# Designing a minibinder against a LuxR-family regulator

How does a small protein grip a surface where greasy side chains sit beside charged ones? That was the problem posed by this LuxR-family regulatory protein from Streptomycetaceae. Its largely helical site combined leucines and alanines with arginines and a polar loop, and covering such a surface risks taking water from groups that need it. All structures and binding effects here were computed, not measured, and may be mistaken.

Target sequence: MESLTPREREVLRCMVAGLGRKAVAERLFLSPHTVRTHMQNVLGKLGVHSTLAAVALARRAGVGPADPGTGPLGRDVVERGSQLAQ

Starting binder, 83 residues: SPSYNFSPEEVRRLLERAERMSEAQVRRNLDRMFAWLEAKGDVTRRQVEDHIRNLPPARIRREFRDMARVVLEIARADAAAAQ

This is the structural model for those sequences.
């Protein structure tokens, strides 16, 4: 698997969790356009043309779904906070 | 109930025959692949339903080739693990 950036990995984990573009944007505090770009980059790096194919490959590579509890008290809040500071 | 035995050989043949299959045959085999992946826990029913809803007819053969490559990879891994 081509190396994904940290943001692309977050987007991929949301995709594995079944989140669509709008839900990913809301969760990661990104615009829908930015999420679309990240999703397109993820698909290209995985060599596929659909989110479903990407999800299946990701799960086989050990990428689990985003934690449903990634809200204010989740473990991702610390990492997400540093990314949001940019 | 979906087939639990997509062998690597079966999937490889489907890929080789993809351009010769009718659109209906491609659709049926694609649906079988979705069901198989769901049964293995690699995708959820909701993900499959949402994907099918948003899959335009013009992209069905490309989607089939994408999914068949993924299924082939999984089938090969499962076969190796069974050794």
């Amino acid at each position: 698997m081509e190396s994904l950036t940290p943001r692309e990995r977050e987007v991929l984990r949301c995709m594995v969790a079944g989140l669509g573009r709008k839900a990913v944007a809301e969760r990661l505090f990104l615009s829908p356009h930015t999420v679309r770009t990240h999703m397109q980059n993820v698909l290209g790096k995985l060599g596929v043309h659909s989110t479903l194919a990407a999800v299946a490959l990701a799960r086989r590579a050990g990428v689990g779904p985003a934690d449903p509890g990634t809200g204010p008290l989740g473990r991702d809040v610390v990492e997400r906070g540093s990314q949001l500071a940019q | 109930s979906p087939s639990y035995n997509f062998s690597p050989e079966e999937v490889r043949r489907l890929l080789e025959r993809a351009e010769r299959m009718s659109e209906a045959q491609v659709r049926r085999n694609l649906d079988r692949m979705f069901a198989w992946l769901e049964a293995k826990g690699d995708v959820t029913r909701r993900q499959v339903e949402d994907h099918i809803r948003n899959l335009p007819p013009a992209r069905i053969r490309r989607e089939f080739r994408d999914m068949a490559r993924v299924v082939l990879e999984i089938a090969r891994a499962d076969a190796a693990a069974a050794q």

The starting binder met target L52, A53, A56 and L57 with nonpolar side chains, and target R60 with aspartates. Each variant changed the binder and was compared with the reference, the best design up to that point.

1. D42->S with R62->E was predicted to leave binding about the same, and neither was kept. In the binder's loop, D42 had formed a salt bridge with target R60, whereas serine rested against target A56. On helix 4, position 62 lost touch with target H49. The salt bridge seemed dispensable, although compensation between the changes was possible.

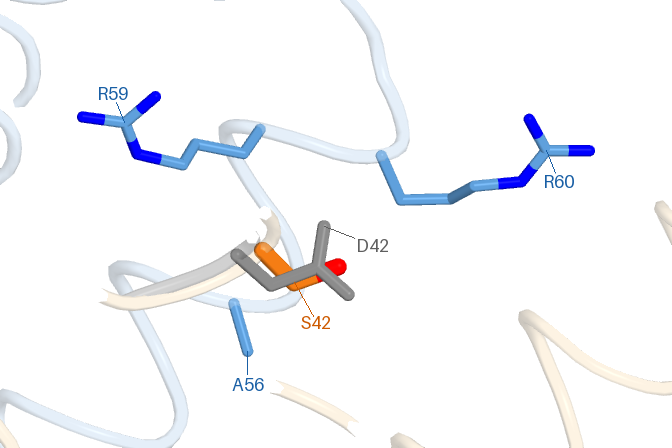
D42->S near target A56, R59 and R60, with the old side chain gray, the new one orange and target residues blue. Dashes in these pictures mark polar contacts in a single prediction; the discussion ignores those that don't recur across predictions.

2. D42->N with D66->E was predicted to boost binding, and the pair entered the reference. Asparagine traded the salt bridge for packing and a backbone hydrogen bond at target A56. On helix 4, the longer glutamate preserved the aspartate's contacts with target V48 and H49, reached target A53, and replaced binder E63 in hydrogen bonding to target S50. Either change could have been responsible.

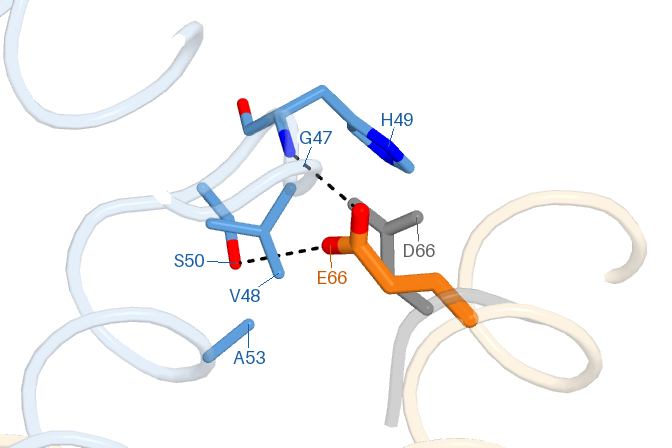
D66->E beside target V48, H49, S50 and A53.

3. With A75->L and A77->L, both on helix 4, the modelled interaction got stronger, and both were carried forward. A77 had only grazed target R60, but leucine lay against it, and a backbone hydrogen bond formed. Arginine's hydrocarbon stem can accept a nonpolar neighbor. Position 75 made no lasting target contact before or after, making L77 the likelier contributor, though it was not tested alone.

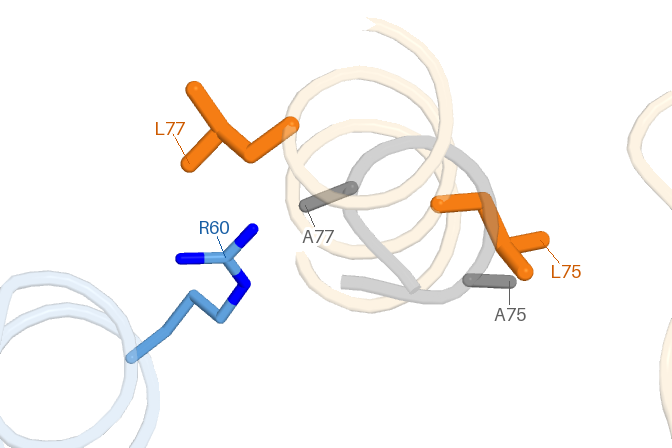
A77->L and A75->L, shown with target R60.

4. D31->L with E73->P was computed to be strongly unfavorable and was dropped. D31, on helix 2, had been clear of the target, while E73 had touched target L57. The variant could not be placed reliably, so its contacts were unknown. Proline lacks a backbone amide hydrogen and may have disrupted helix 4, but L31 could not be excused.

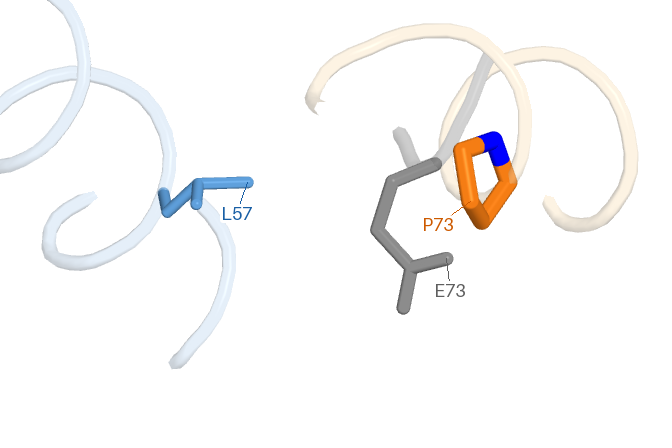
E73->P near target L57, with the variant laid onto the earlier design's pose.

5. N42->L was predicted to boost binding and joined the reference. The loop gave up its hydrogen bond to target A56, but leucine nestled against target A56, R59 and R60. This lone change suggested that covering the alanine and the arginine stems was worth more than the polar bond.

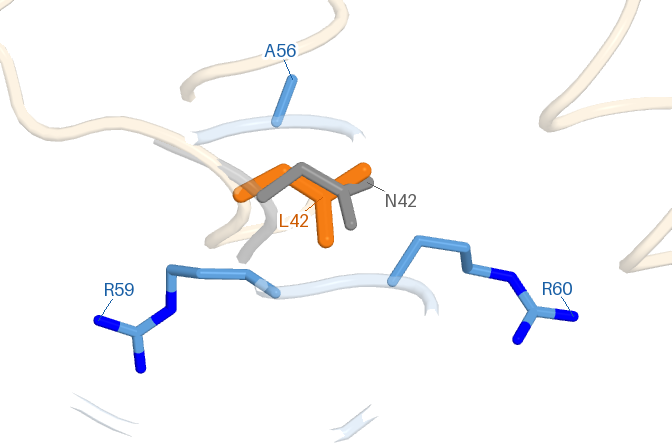
N42->L among target A56, R59 and R60.

6. R62->T with E73->I left the modelled interaction essentially unchanged, so the reference stood. Neither residue at 62 held a target contact. E73 by now only brushed target L57, and isoleucine settled against it, a sensible nonpolar pairing that brought no evident benefit.

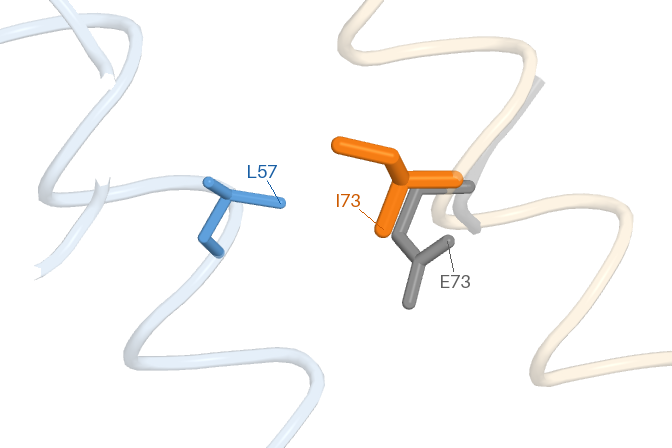
E73->I beside target L57.

7. E66->Q with D78->N was computed to be roughly neutral and was not adopted. Glutamine reproduced the glutamate's packing and its hydrogen bonds to target H49 and S50. Late in helix 4, asparagine replaced the salt bridge to target R60 with a hydrogen bond. Negative charge apparently was not essential at either position.

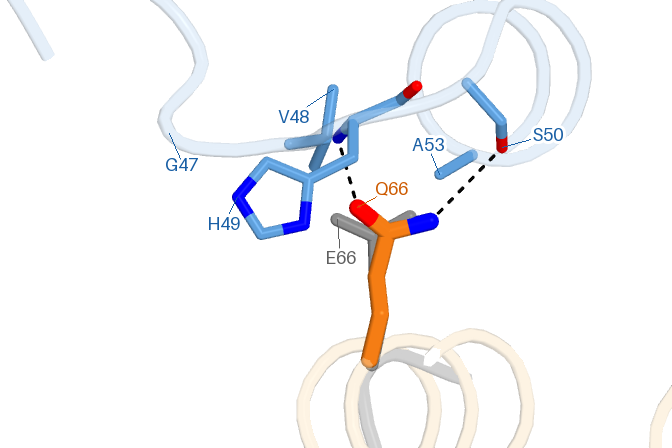
E66->Q beside target V48, H49, S50 and A53.

8. M67->W was predicted to diminish binding sharply and was rejected. From helix 4, methionine had rested on target A53, and tryptophan also reached target L52. However, binder F34 lost target L52, binder L37 lost target A56, and binder Q47 lost its hydrogen bond to the target V16 backbone. The rigid ring probably wedged these neighbors away.

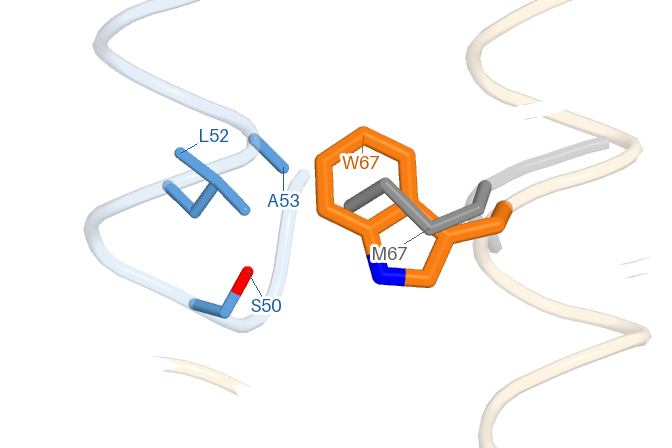
M67->W near target S50, L52 and A53.

9. R62->H made little difference to predicted binding and was set aside. Arginine had no lasting partner in the reference, and histidine only skimmed target H49, as might be expected at the rim of an interface.

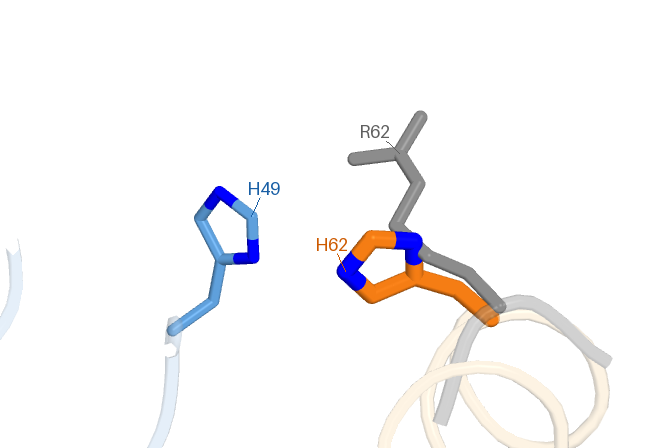
R62->H near target H49.

10. With L37->A and I74->H, the modelled interaction got much weaker, and both were discarded. Shortening L37 on helix 2 removed its contact with target A56. On helix 4, histidine still lay against target R60, as isoleucine had, but binder L77 lost its backbone hydrogen bond there. Lost nonpolar packing, a more polar neighbor for the arginine stem, or both could explain the decline.

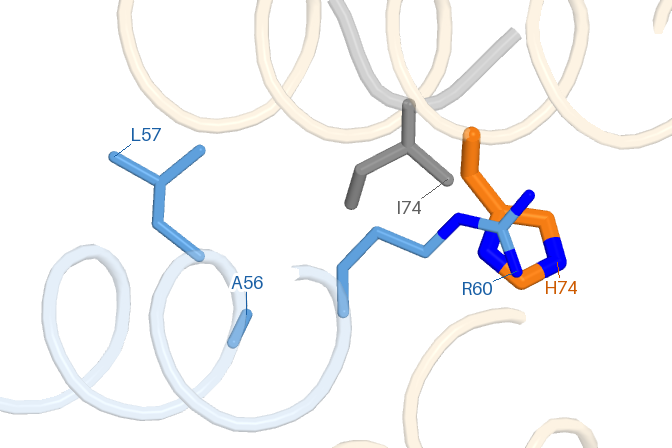
I74->H near target A56, L57 and R60.

11. E66->W was computed to be about neutral, and glutamate stayed. Tryptophan retained only packing against target H49, giving up the hydrogen bonds and the contacts with target V48 and A53. Binder M67 also left target A53, while binder E73 and I74 met target L57. Those gains may have offset the losses, but the polar network was evidently replaceable in the model.

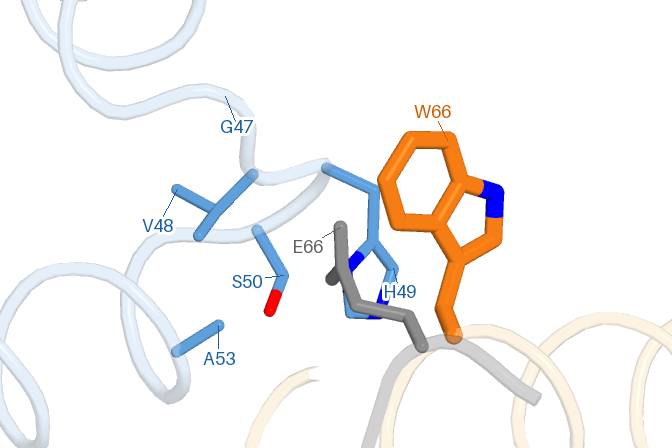
E66->W beside target V48, H49, S50 and A53.

12. R62->A had no clear effect on predicted binding and was not retained. Neither side chain engaged the target steadily. Removing both length and charge without penalty supported the view that this position contributed little.

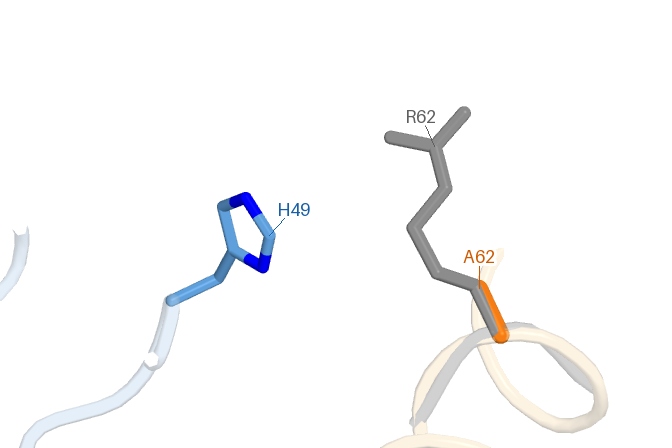
R62->A near target H49.

13. With L77->M and A81->V, the modelled interaction held about level, as did the reference. Methionine preserved leucine's packing and backbone hydrogen bond at target R60 and extended to target A61. Near the end of helix 4, valine hardly reached target R60, like the alanine before it. Either flexible or branched nonpolar chains seemed to serve at 77.

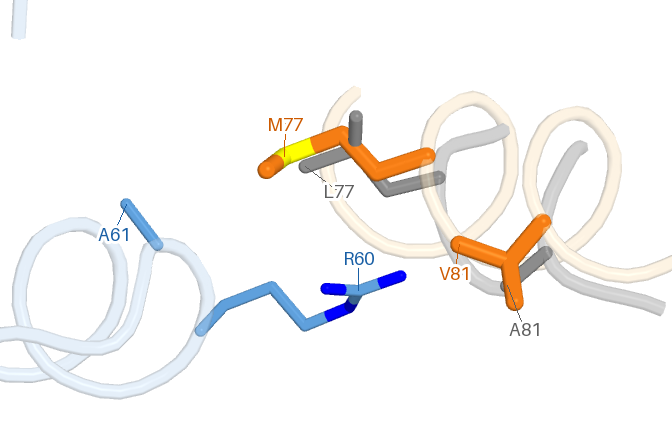
L77->M and A81->V near target R60 and A61.

14. H51->L with M67->W was computed to be highly unfavorable, and neither was kept. On helix 3, leucine touched target L52, as histidine had. Tryptophan spread across target L52, A53 and A56, but binder F34, L37 and Q47 lost the same contacts as in variant 8. The repetition implicated tryptophan's bulk, which L51 did not rescue.

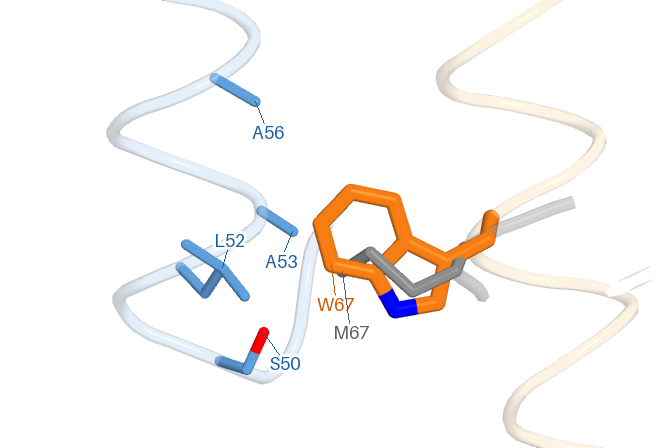
M67->W near target S50, L52, A53 and A56.

15. V48->T, on binder helix 3, left predicted binding much as it was, and valine remained. Both residues leaned on target L52. Threonine has nearly valine's branched shape, which may explain why its hydroxyl was tolerated.

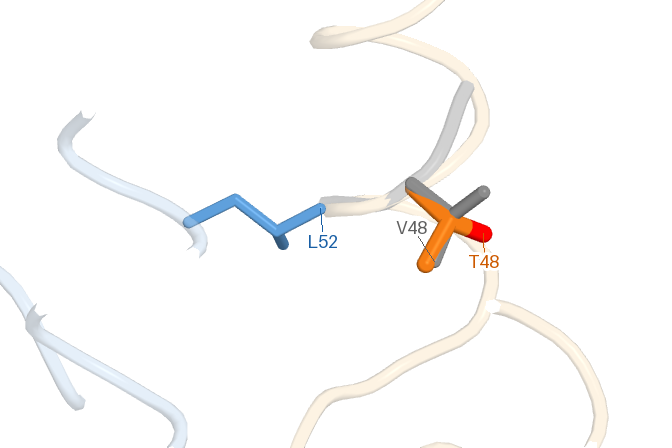
Binder V48->T beside target L52.

16. R69->K was computed to be essentially neutral and was not carried forward. This helix 4 swap conserved the positive charge, and neither residue had a persistent target partner.

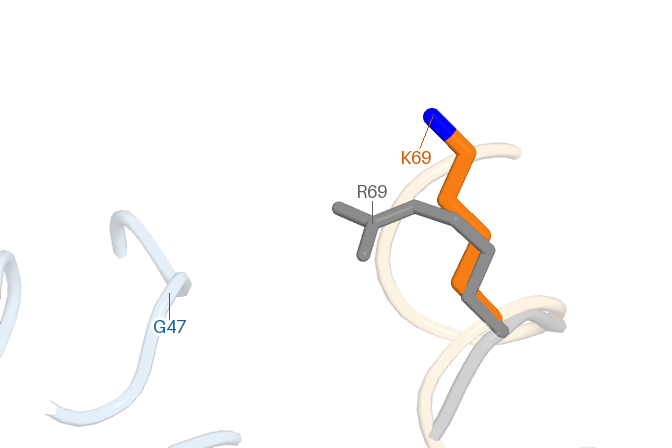
R69->K, shown with target G47.

17. H51->Y with D78->E was predicted to diminish binding and was dropped. Tyrosine kept the contact with target L52 and added target S50. Glutamate touched target R60 without the aspartate's salt bridge, and binder L77 lost its backbone hydrogen bond. Since variant 7 had tolerated losing that bridge, extra bulk at either position seemed a likelier cause.

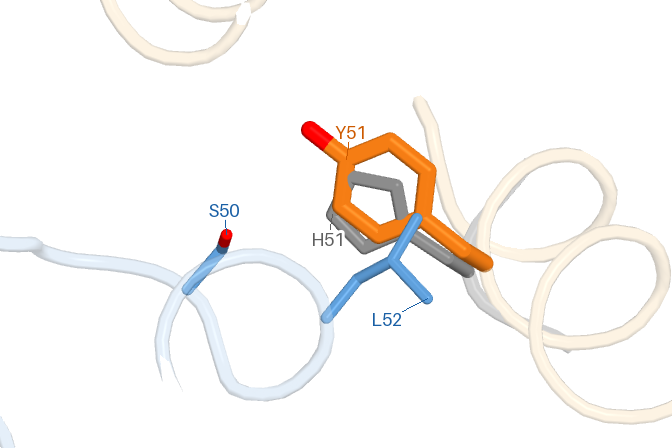
H51->Y beside target S50 and L52.

18. With L42->M and H51->W, the modelled interaction got weaker, and the reference was retained. Methionine still met target A56, R59 and R60, and tryptophan still met target L52, but binder L37 came away from target A56. As in variant 17, a larger ring at 51 may have crowded the interface, though neither variant isolated it.

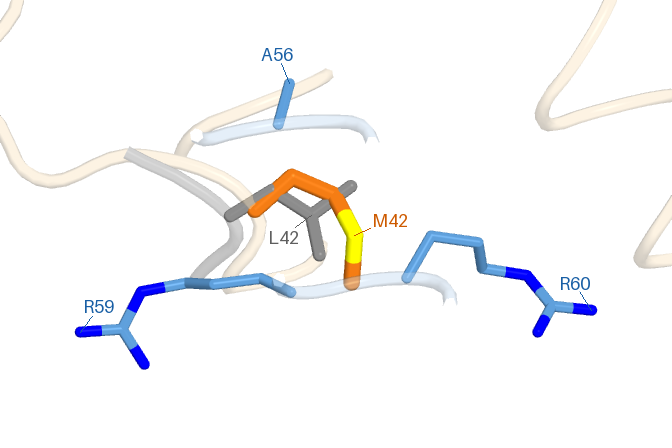
L42->M among target A56, R59 and R60.

The best design overall was variant 5, carrying D42->L, D66->E, A75->L and A77->L. It was predicted to bind far better than the start, with a confidently modelled interface.

Final binder: SPSYNFSPEEVRRLLERAERMSEAQVRRNLDRMFAWLEAKGLVTRRQVEDHIRNLPPARIRREFREMARVVLEILRLDAAAAQ

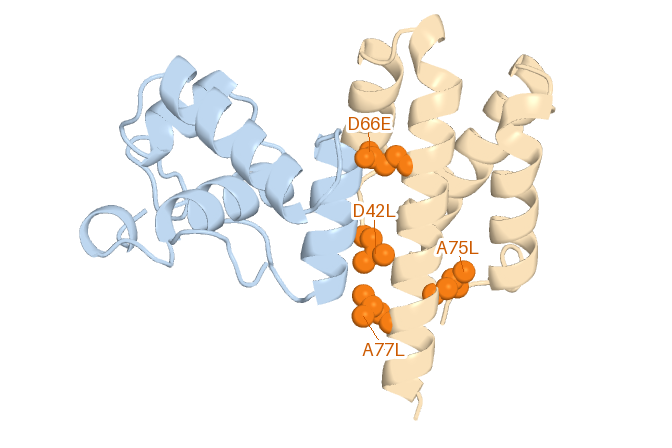
The final complex, with the target pale blue, the binder pale orange and side chains that differ from the start as orange spheres.

What did this target want? The predictions favored close nonpolar packing, with binder F34, V43, V48 and H51 around target L52, binder L37 and V43 on target A56, binder M67 on target A53, and binder V70 on target L57. They also favored nonpolar chains along the target's arginines, most clearly leucine at binder 42, with binder I74 and L77 flanking target R60.

Polar contacts bordered this patch. Binder Q47 bonded to the backbone of target M15 and V16, binder G41 to target R59, binder E66 to target H49 and S50, and binder D78 to target R60. Negative charge appeared optional at binder 66 and 78, and binder 62 accepted every replacement tried.

The predictions argued most firmly against tryptophan at binder 67. From paired changes, they also cautioned against larger rings at 51, proline within helix 4, and shrinking L37 while making I74 polar. Overall, they favored side chains that covered the target without displacing their neighbors.